# Mutations at the interface of a minibinder with a bacterial CYTH domain protein

The site on this bacterial CYTH domain-containing protein posed a mixed chemical problem. Aromatic and branched side chains on its strands lay near acidic and basic groups, so a helical binder of 65 residues had to cover nonpolar surface while accommodating charge. Every structure and binding outcome described here was computed rather than measured.

Target sequence: MLNYFCYTSYNIHSVKVMLKGNNKKRIEIELRSIFDKAKYDQLTSLLKKNARDLGSDDKDVFFFLLPKKVVKVVNNVSKKTAEIVIKLNRLGRGSSDFEEMEISIDPKDFDKAVRLFSDLNFSQIQIVYQKRHNFEYKGVSLALKYTNSWGYHLELEVLVSRKSQQKLAQEKIRKVAEELDVKIISEQKLTEFAKKIDLNYKKGIYTNK

Starting binder sequence: MRSAPVQLAESVRELPPSPEGREFARNQIVAVEQRLRRMAASGNGDPETVRELRELLEALREYAA

Here is the predicted structure of the unmutated complex.
């Protein structure tokens, strides 16, 4: 029995090791909180007052899914940029290890890029609407977000150079979460939530038979 | 050559009814509606893409009804 790789489930791990281009490594320590619109509005006001405001980062995204890779075509409406991103689960070192390749394109070519990939016989297509506002607060990168699949949520992230720094980075993140009065979702519960989202998309999957 | 929105619309029209399928359709409706609103506000939307997204939106709404 073959299962399709579901990008949502793959992308939720608290420790992500990414390779950008050839041989450039980044270790991202990321935790998430999910909440309602009322909390989202409260956090917007609080962070605009108390954090460094890094601006809006709204995106329209087309995801093109294959069994072990994801192509996404991204239009960053806020920054007036666009890109094609490929994420590959072929590093084989753990569930959070993946390779990412990016190509910048002219925003005028976003719809053309979507059309180009449409003809490549992908197993599933997902359309994503994203509102995003970025902040920095006490050494933690914050992305305050809404998406059509996740709803309202916050991503808290610290970049580190070594995986051994994970524990201290997570403690820093949890301290900020306490100050913001948001609840960090455990990796187990986040995995359950992502599988539910992936199951919903699985029922809408166009499969080539 | 068929675009991604048209391919998705065709797939949705052939999809058997299910609660999971309806939830998928509702989530896609949100994204398609917001994409169309952005394209209208910008004035730079490709007319062919707008027509295709509207066709997709109809298919999704019919399925989720």
């Amino acid at each position: 029995m073959l299962n399709y790789f579901c990008y949502t489930s793959y992308n939720i791990h608290s420790v992500k090791v990414m390779l950008k281009g050839n041989n450039k490594k980044r270790i991202e320590i990321e935790l998430r909180s999910i909440f309602d619109k009322a909390k989202y509005d409260q956090l917007t006001s609080l962070l605009k007052k108390n954090a460094r405001d890094l601006g809006s980062d709204d995106k329209d995204v087309f995801f093109f899914l294959l069994p072990k890779k994801v192509v996404k075509v991204v239009n960053n409406v806020s920054k007036k940029t666009a890109e094609i991103v490929i994420k590959l689960n072929r590093l084989g070192r753990g569930s959070s290890d993946f390779e990412e390749m990016e190509i910048s394109i002219d925003p005028k070519d976003f719809d053309k890029a979507v059309r180009l990939f449409s003809d490549l016989n992908f197993s599933q297509i997902q359309i994503v609407y994203q509102k995003r506002h970025n902040f920095e607060y006490k050494g933690v990168s914050l992305a305050l977000k809404y998406t059509n699949s996740w709803g309202y949520h916050l991503e808290l992230e610290v970049l580190v150079s070594r995986k051994s720094q994970q524990k201290l980075a997570q403690e820093k993140i949890r301290k900020v979460a306490e100050e913001l009065d948001v609840k960090i979702i455990s990796e187990q519960k986040l995995t359950e939530f992502a599988k539910k989202i992936d199951l919903n998309y699985k029922k809408g999957i166009y499969t080539n038979k | 050559m068929r675009s991604a929105p048209v391919q998705l619309a065709e797939s949705v029209r052939e999809l058997p009814p299910s609660p999971e399928g309806r939830e998928f359709a509702r989530n896609q409706i949100v994204a398609v509606e917001q994409r169309l609103r952005r394209m209208a506000a910008s004035g730079n939307g490709d007319p062919e893409t707008v027509r295709e997204l509207r066709e997709l939106l109809e298919a999704l709404r019919e399925y989720a009804a």

Each mutant was compared with its parent, the best design at that point. All mutations were in the binder.

## The central helix and its neighbours

The Q28V/A31V mutant was predicted to bind much more weakly. In the parent, Gln28 hydrogen-bonded to the backbone of target Ile127, and Ala31 lay against target Ile127, Val128 and Asn148. The mutant could not be placed reliably. Valine lacks glutamine's amide and is poorly suited to helices, so either mutation may have contributed.

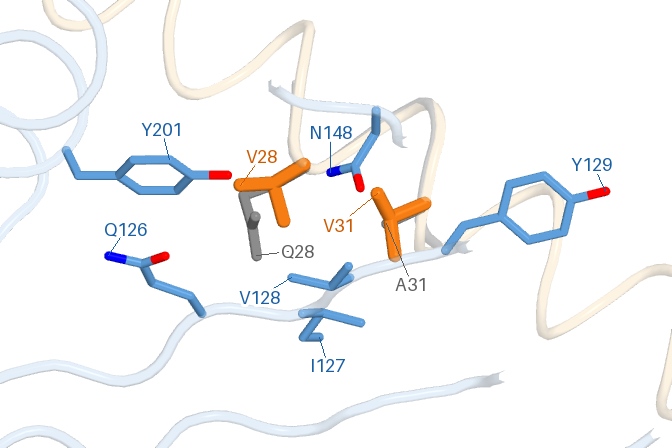
Q28V and A31V overlaid on the parent's pose near target Ile127 and Val128, with old side chains gray, new ones orange and target residues blue. Here and below, any dashes link polar atoms that lie close in one sampled model; a bond that most other predictions lack is treated as absent in the text.

N27L left predicted binding essentially unchanged and was not retained. The hydrogen bond to target Asn148 used the binder's backbone, which leucine could supply as well as asparagine.

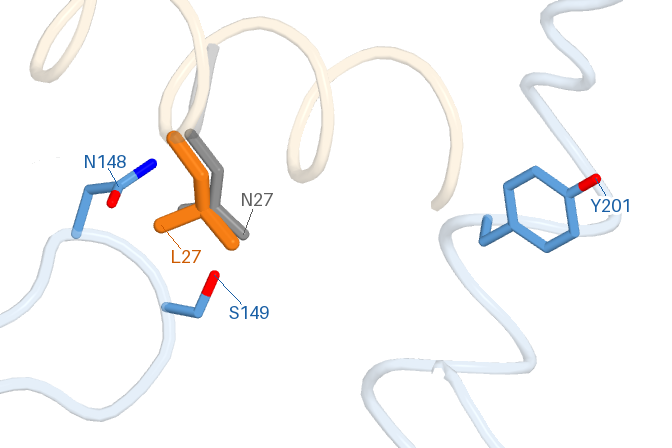
N27L beside target Asn148, Ser149 and Tyr201.

Combining A4V, V32G and E48R gave far weaker predicted binding, with no dependable pose. Binder Ala4 had nestled against target Phe62, Phe64 and Ile125, Val32 had grazed target Ile127, and Glu48 had paired with target Arg115. Added bulk, a helix loosened by glycine and charge repulsion were all possible causes.

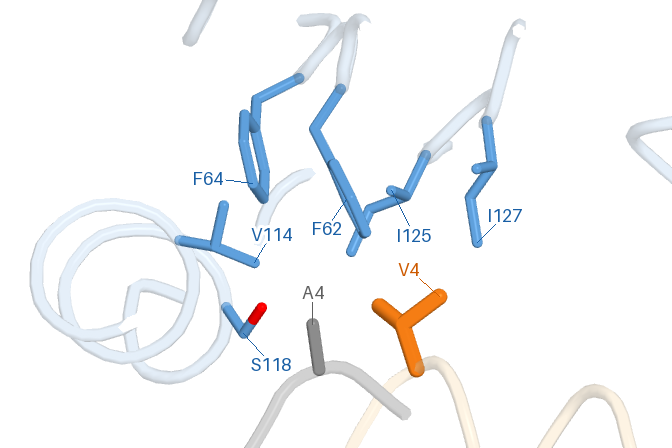
A4V among target Phe62, Phe64 and Ile125.

The L8F/E20F mutant was also expected to bind much more weakly. Binder Leu8 had only brushed target Ile125 and Ile127, while Glu20 had rested on target Asn200 and Lys203. A phenyl ring may have suited that polar pair poorly, but the mutant's placement was too uncertain to tell.

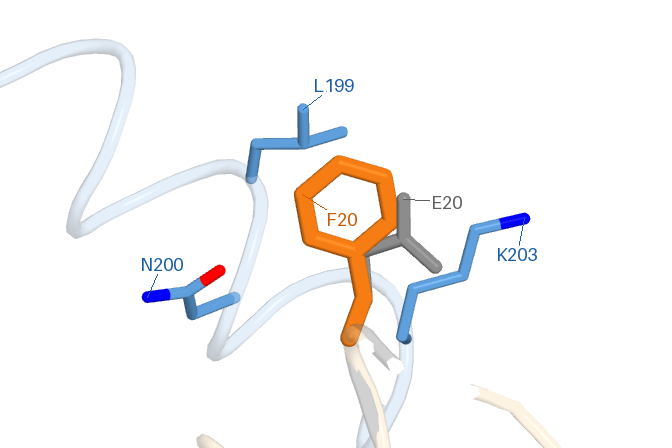
E20F overlaid on the parent's pose near target Asn200 and Lys203.

With R35E and E52Q, the design was predicted to bind far more weakly. Binder Arg35 had formed salt bridges with target Asp60 and Asp111, and Glu52 with target Arg115. No reliable complex emerged, plausibly because one mutation put an acid between two acids and the other removed a complementary charge.

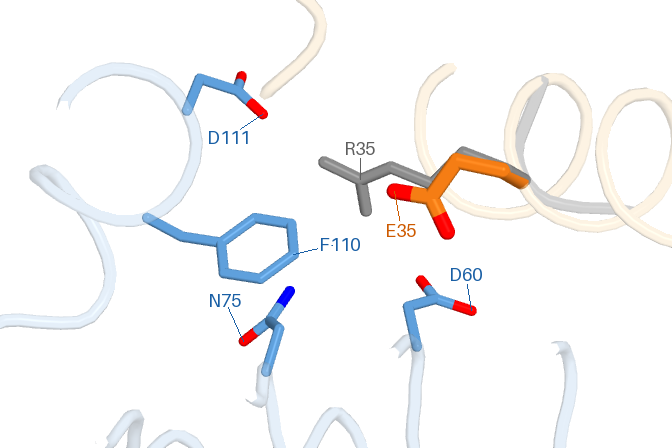
R35E overlaid on the parent's pose near target Asp60, Phe110 and Asp111.

F24L made no appreciable difference to predicted binding, and the parent was kept. Leucine preserved the phenylalanine's contact with target Tyr201 and also reached target Gly204 and Ile205, suggesting that a ring was not essential here.

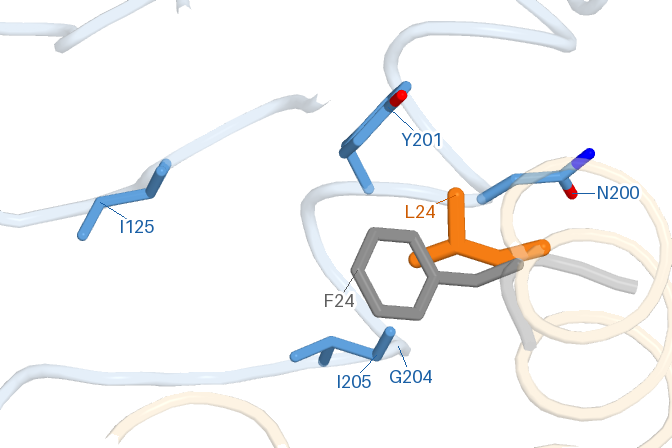
F24L against target Tyr201, Gly204 and Ile205.

## The charged target helix and adjacent aromatic patch

The T49S mutant was predicted to bind more tightly and became the parent. Serine kept threonine's hydrogen bond to target Arg115 and added packing against target Asp111. Removing the methyl group may have let the hydroxyl-bearing side chain settle closer to this helix.

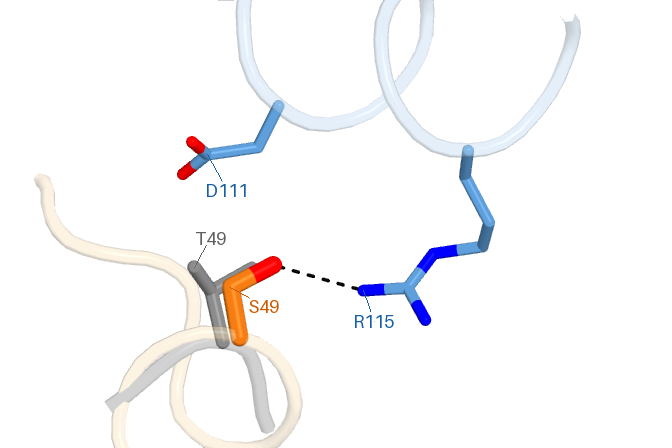
T49S beside target Asp111 and Arg115.

Together, E48K and S49H weakened predicted binding. Binder Lys48 put a positive charge near target Arg115, where glutamate had made a salt bridge. Binder His49 reached target Phe62 and Val114 but gave up serine's contacts with target Asp111 and Arg115. The new packing apparently did not compensate for the polar losses.

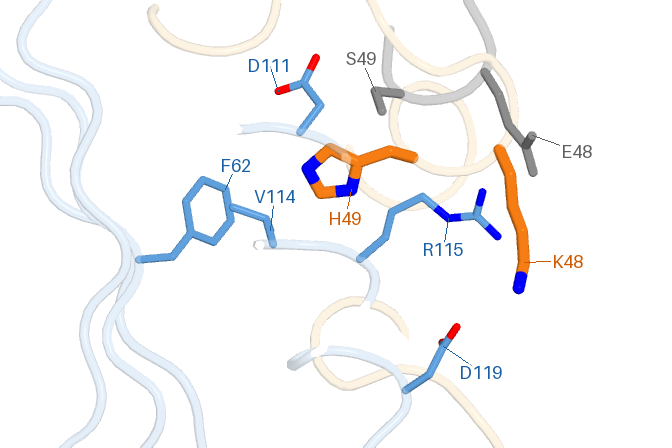
E48K and S49H near target Phe62, Asp111, Val114 and Arg115.

A4V on its own was predicted to bind more weakly. Alanine had touched target Phe64 and Ser118, and valine added target Phe62, Val114 and Ile125. However, its backbone no longer hydrogen-bonded to target Ser118, and binder Asp46 lost its salt bridge to target Arg115. The extra bulk may have shifted the binder.

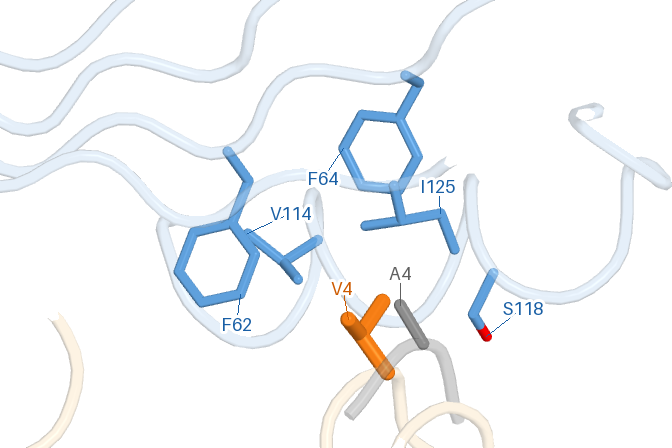
A4V near target Phe62, Phe64, Val114 and Ser118.

## The strand surface and its flanks

The N27Q/R38H mutant was modelled as binding more tightly, and both mutations were carried forward. Binder Gln27 kept the contacts with target Asn148 and extended to target Ser149. Binder His38 exchanged arginine's salt bridge with target Asp60 for a hydrogen bond, still lying against target Val77 and Tyr129. A compact ring may have fitted well there, although neither mutation was tested alone.

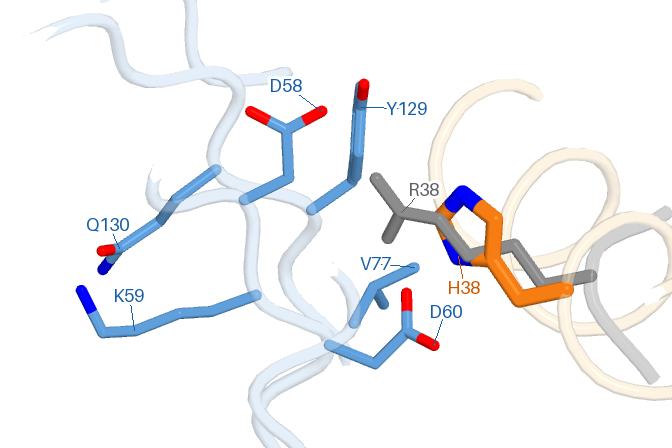
R38H beside target Asp60, Val77 and Tyr129.

F24I, A31I and E48R jointly lowered predicted affinity. Binder Ile24 only skimmed target Asn200, Tyr201 and Gly204, where phenylalanine had packed, and Arg48 brought like charge close to target Arg115. Binder Ile31 touched more than alanine had, adding target Tyr129 and Asn148, but neighbouring Val30 lost its own contact with that asparagine.

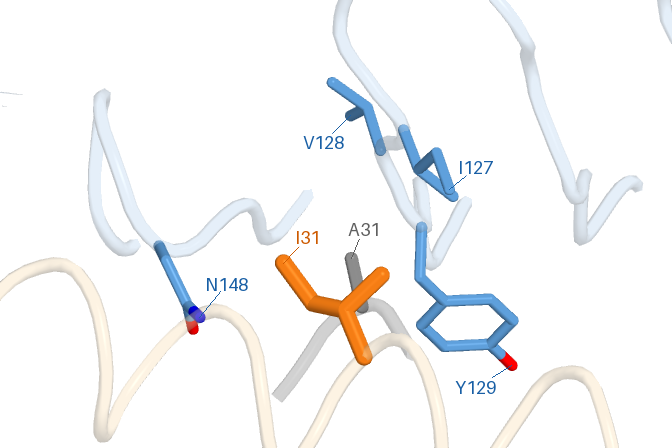
A31I against target Ile127, Val128, Tyr129 and Asn148.

The V12I/S49T mutant was predicted to bind much more weakly and had no trustworthy pose. Binder Val12 had made no consistent target contact, whereas Ser49 had engaged target Asp111 and Arg115. The result agreed with the earlier preference for serine, though isoleucine might also have disturbed the binder's own packing.

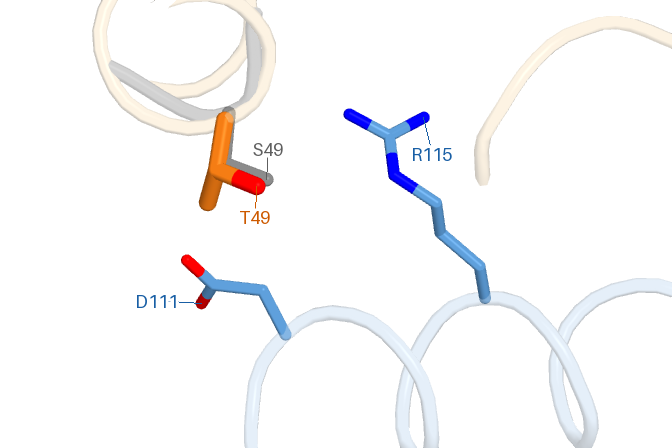
S49T overlaid on the parent's pose beside target Asp111 and Arg115.

Q7R with Q34F yielded a mutant expected to bind more weakly. Binder Arg7 kept the hydrogen bond to the backbone of target Ser118 but lost glutamine's contact with target Thr207. Binder Phe34 lay on target Tyr129, as Gln34 had. These small differences did not clearly explain the result.

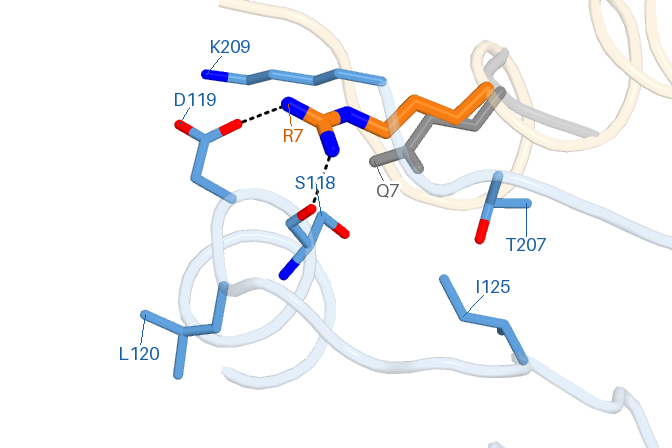
Q7R near target Ser118, Thr207 and Lys209.

The E48R/E52R mutant was computed to bind more weakly. Binder Glu52 had formed a salt bridge with target Arg115, which Glu48 touched only marginally in this parent. Neither new arginine held a target contact, and binder Ser49 lost its hydrogen bond to target Arg115, consistent with repulsion between like charges.

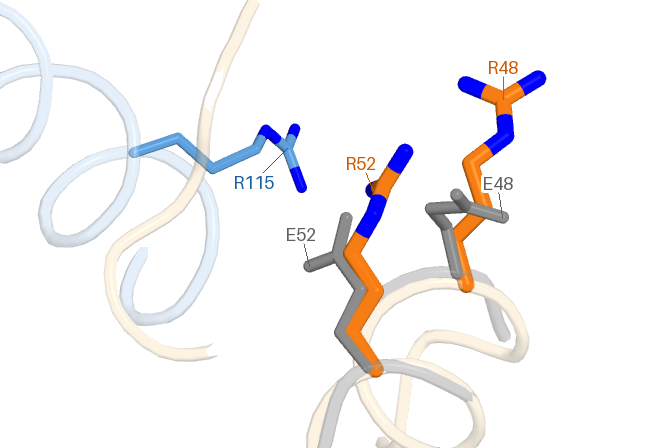
E48R and E52R near target Arg115.

## The target's C-terminal segment and the Arg115 region

The E14A/F24M mutant was predicted to bind more tightly and replaced the parent. Binder Ala14 gave up a salt bridge with target Lys209, while Met24 kept the contacts with target Asn200, Tyr201 and Gly204 and added Ile205. Methionine's flexibility may have helped, but leucine had reached target Ile205 without benefit, and helix-favouring alanine could also have contributed.

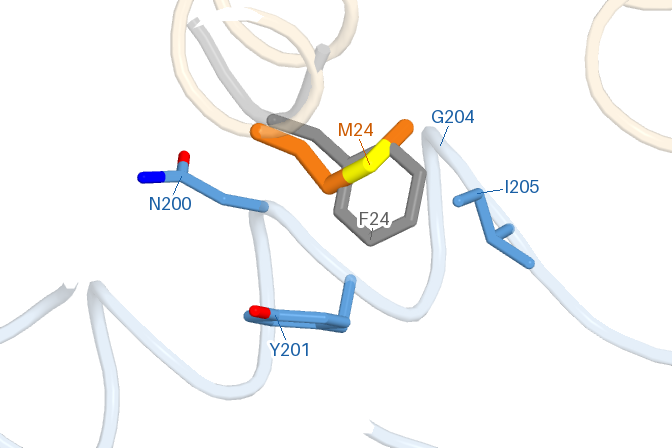
F24M against target Asn200, Tyr201, Gly204 and Ile205.

E52K alone made predicted binding far weaker, leaving no credible placement. It replaced a salt-bridge partner of target Arg115 with a like charge. As a single mutation, it gave the clearest evidence that this position favoured an acid over a base.

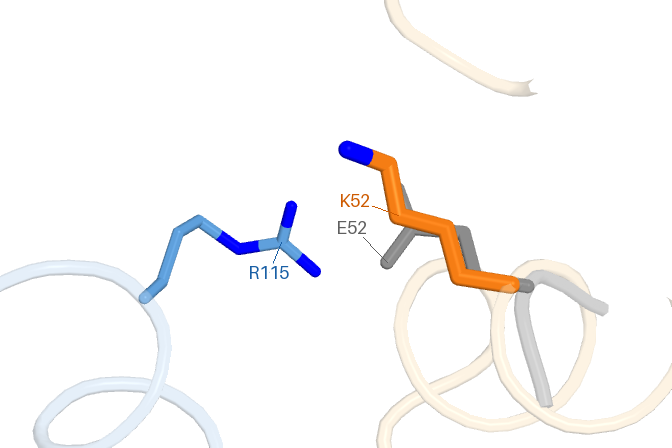
E52K overlaid on the parent's pose beside target Arg115.

The M1F/Q7I mutant was expected to bind much more weakly. Binder Phe1 touched target Asp119 as methionine had, but Ile7 merely rested on target Ser118, unable to hydrogen-bond to its backbone. Farther away, binder His38 lost its contacts with target Asp60. Losing the polar anchor at position 7 may have unsettled the wider interface.

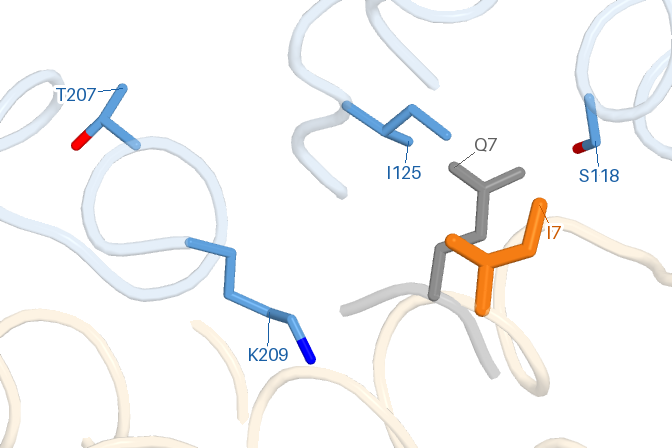
Q7I near target Ser118, Ile125 and Thr207.

The A9K/M24Y/M39A mutant was predicted to bind more tightly and was retained. Binder Tyr24 covered target Tyr201, Gly204 and Ile205 but lacked methionine's contact with target Asn200. Binder position 9 had no persistent target contact before or after, and Ala39 shed a glancing contact with target Asp111. Binder Ser11 gained packing on target Ile205, while Gln28 lost its hydrogen bond to the backbone of target Ile127. Aromatic packing may have helped, but the contacts did not single out a cause.

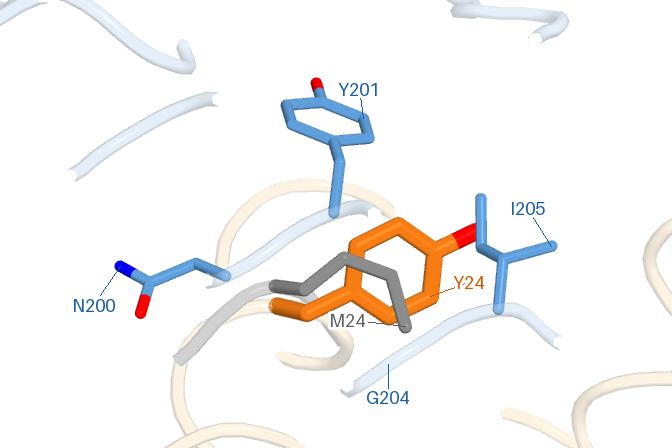
M24Y beside target Tyr201, Gly204 and Ile205.

## The assembled interface

This last mutant was the best design overall and was predicted to bind far more tightly than the starting binder, with a confidently modelled interface. It carried A9K, E14A, F24Y, N27Q, R38H, M39A and T49S.

Final binder sequence: MRSAPVQLKESVRALPPSPEGREYARQQIVAVEQRLRHAAASGNGDPESVRELRELLEALREYAA

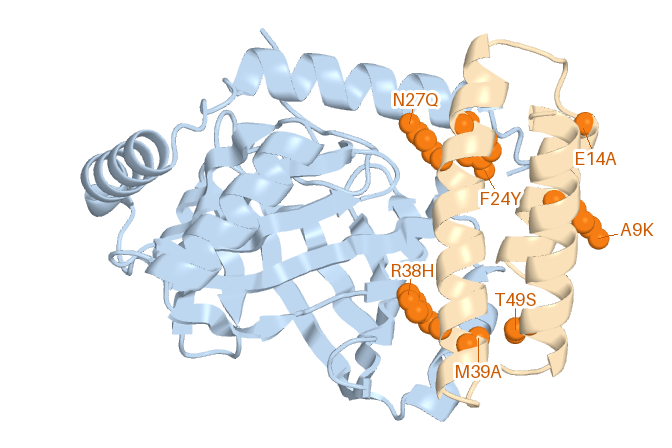
The whole final complex, with the target pale blue, the binder pale orange and side chains that differ from the start as orange spheres.

The predictions favoured an acidic, hydrogen-bonding surround for target Arg115, supplied by binder Asp46, Glu48, Glu52 and a small Ser49. Nearby, binder Arg35 bridged target Asp60 and Asp111, and His38 combined a hydrogen bond to target Asp60 with packing on target Val77 and Tyr129.

Against the nonpolar strands, the favoured designs kept alanine at binder positions 4 and 31. Glutamines at binder positions 7, 27 and 28 met target Ser118, Asn148 and Tyr201, respectively. Binder position 24 suited a sizeable side chain, such as methionine or tyrosine, spread across target Tyr201, Gly204 and Ile205.

The predictions argued most directly against positive charge facing target Arg115 and against the added bulk of valine at binder position 4. Evidence from combined mutations also discouraged β-branched residues at binder positions 7, 24, 28 and 31, and an acid at position 35.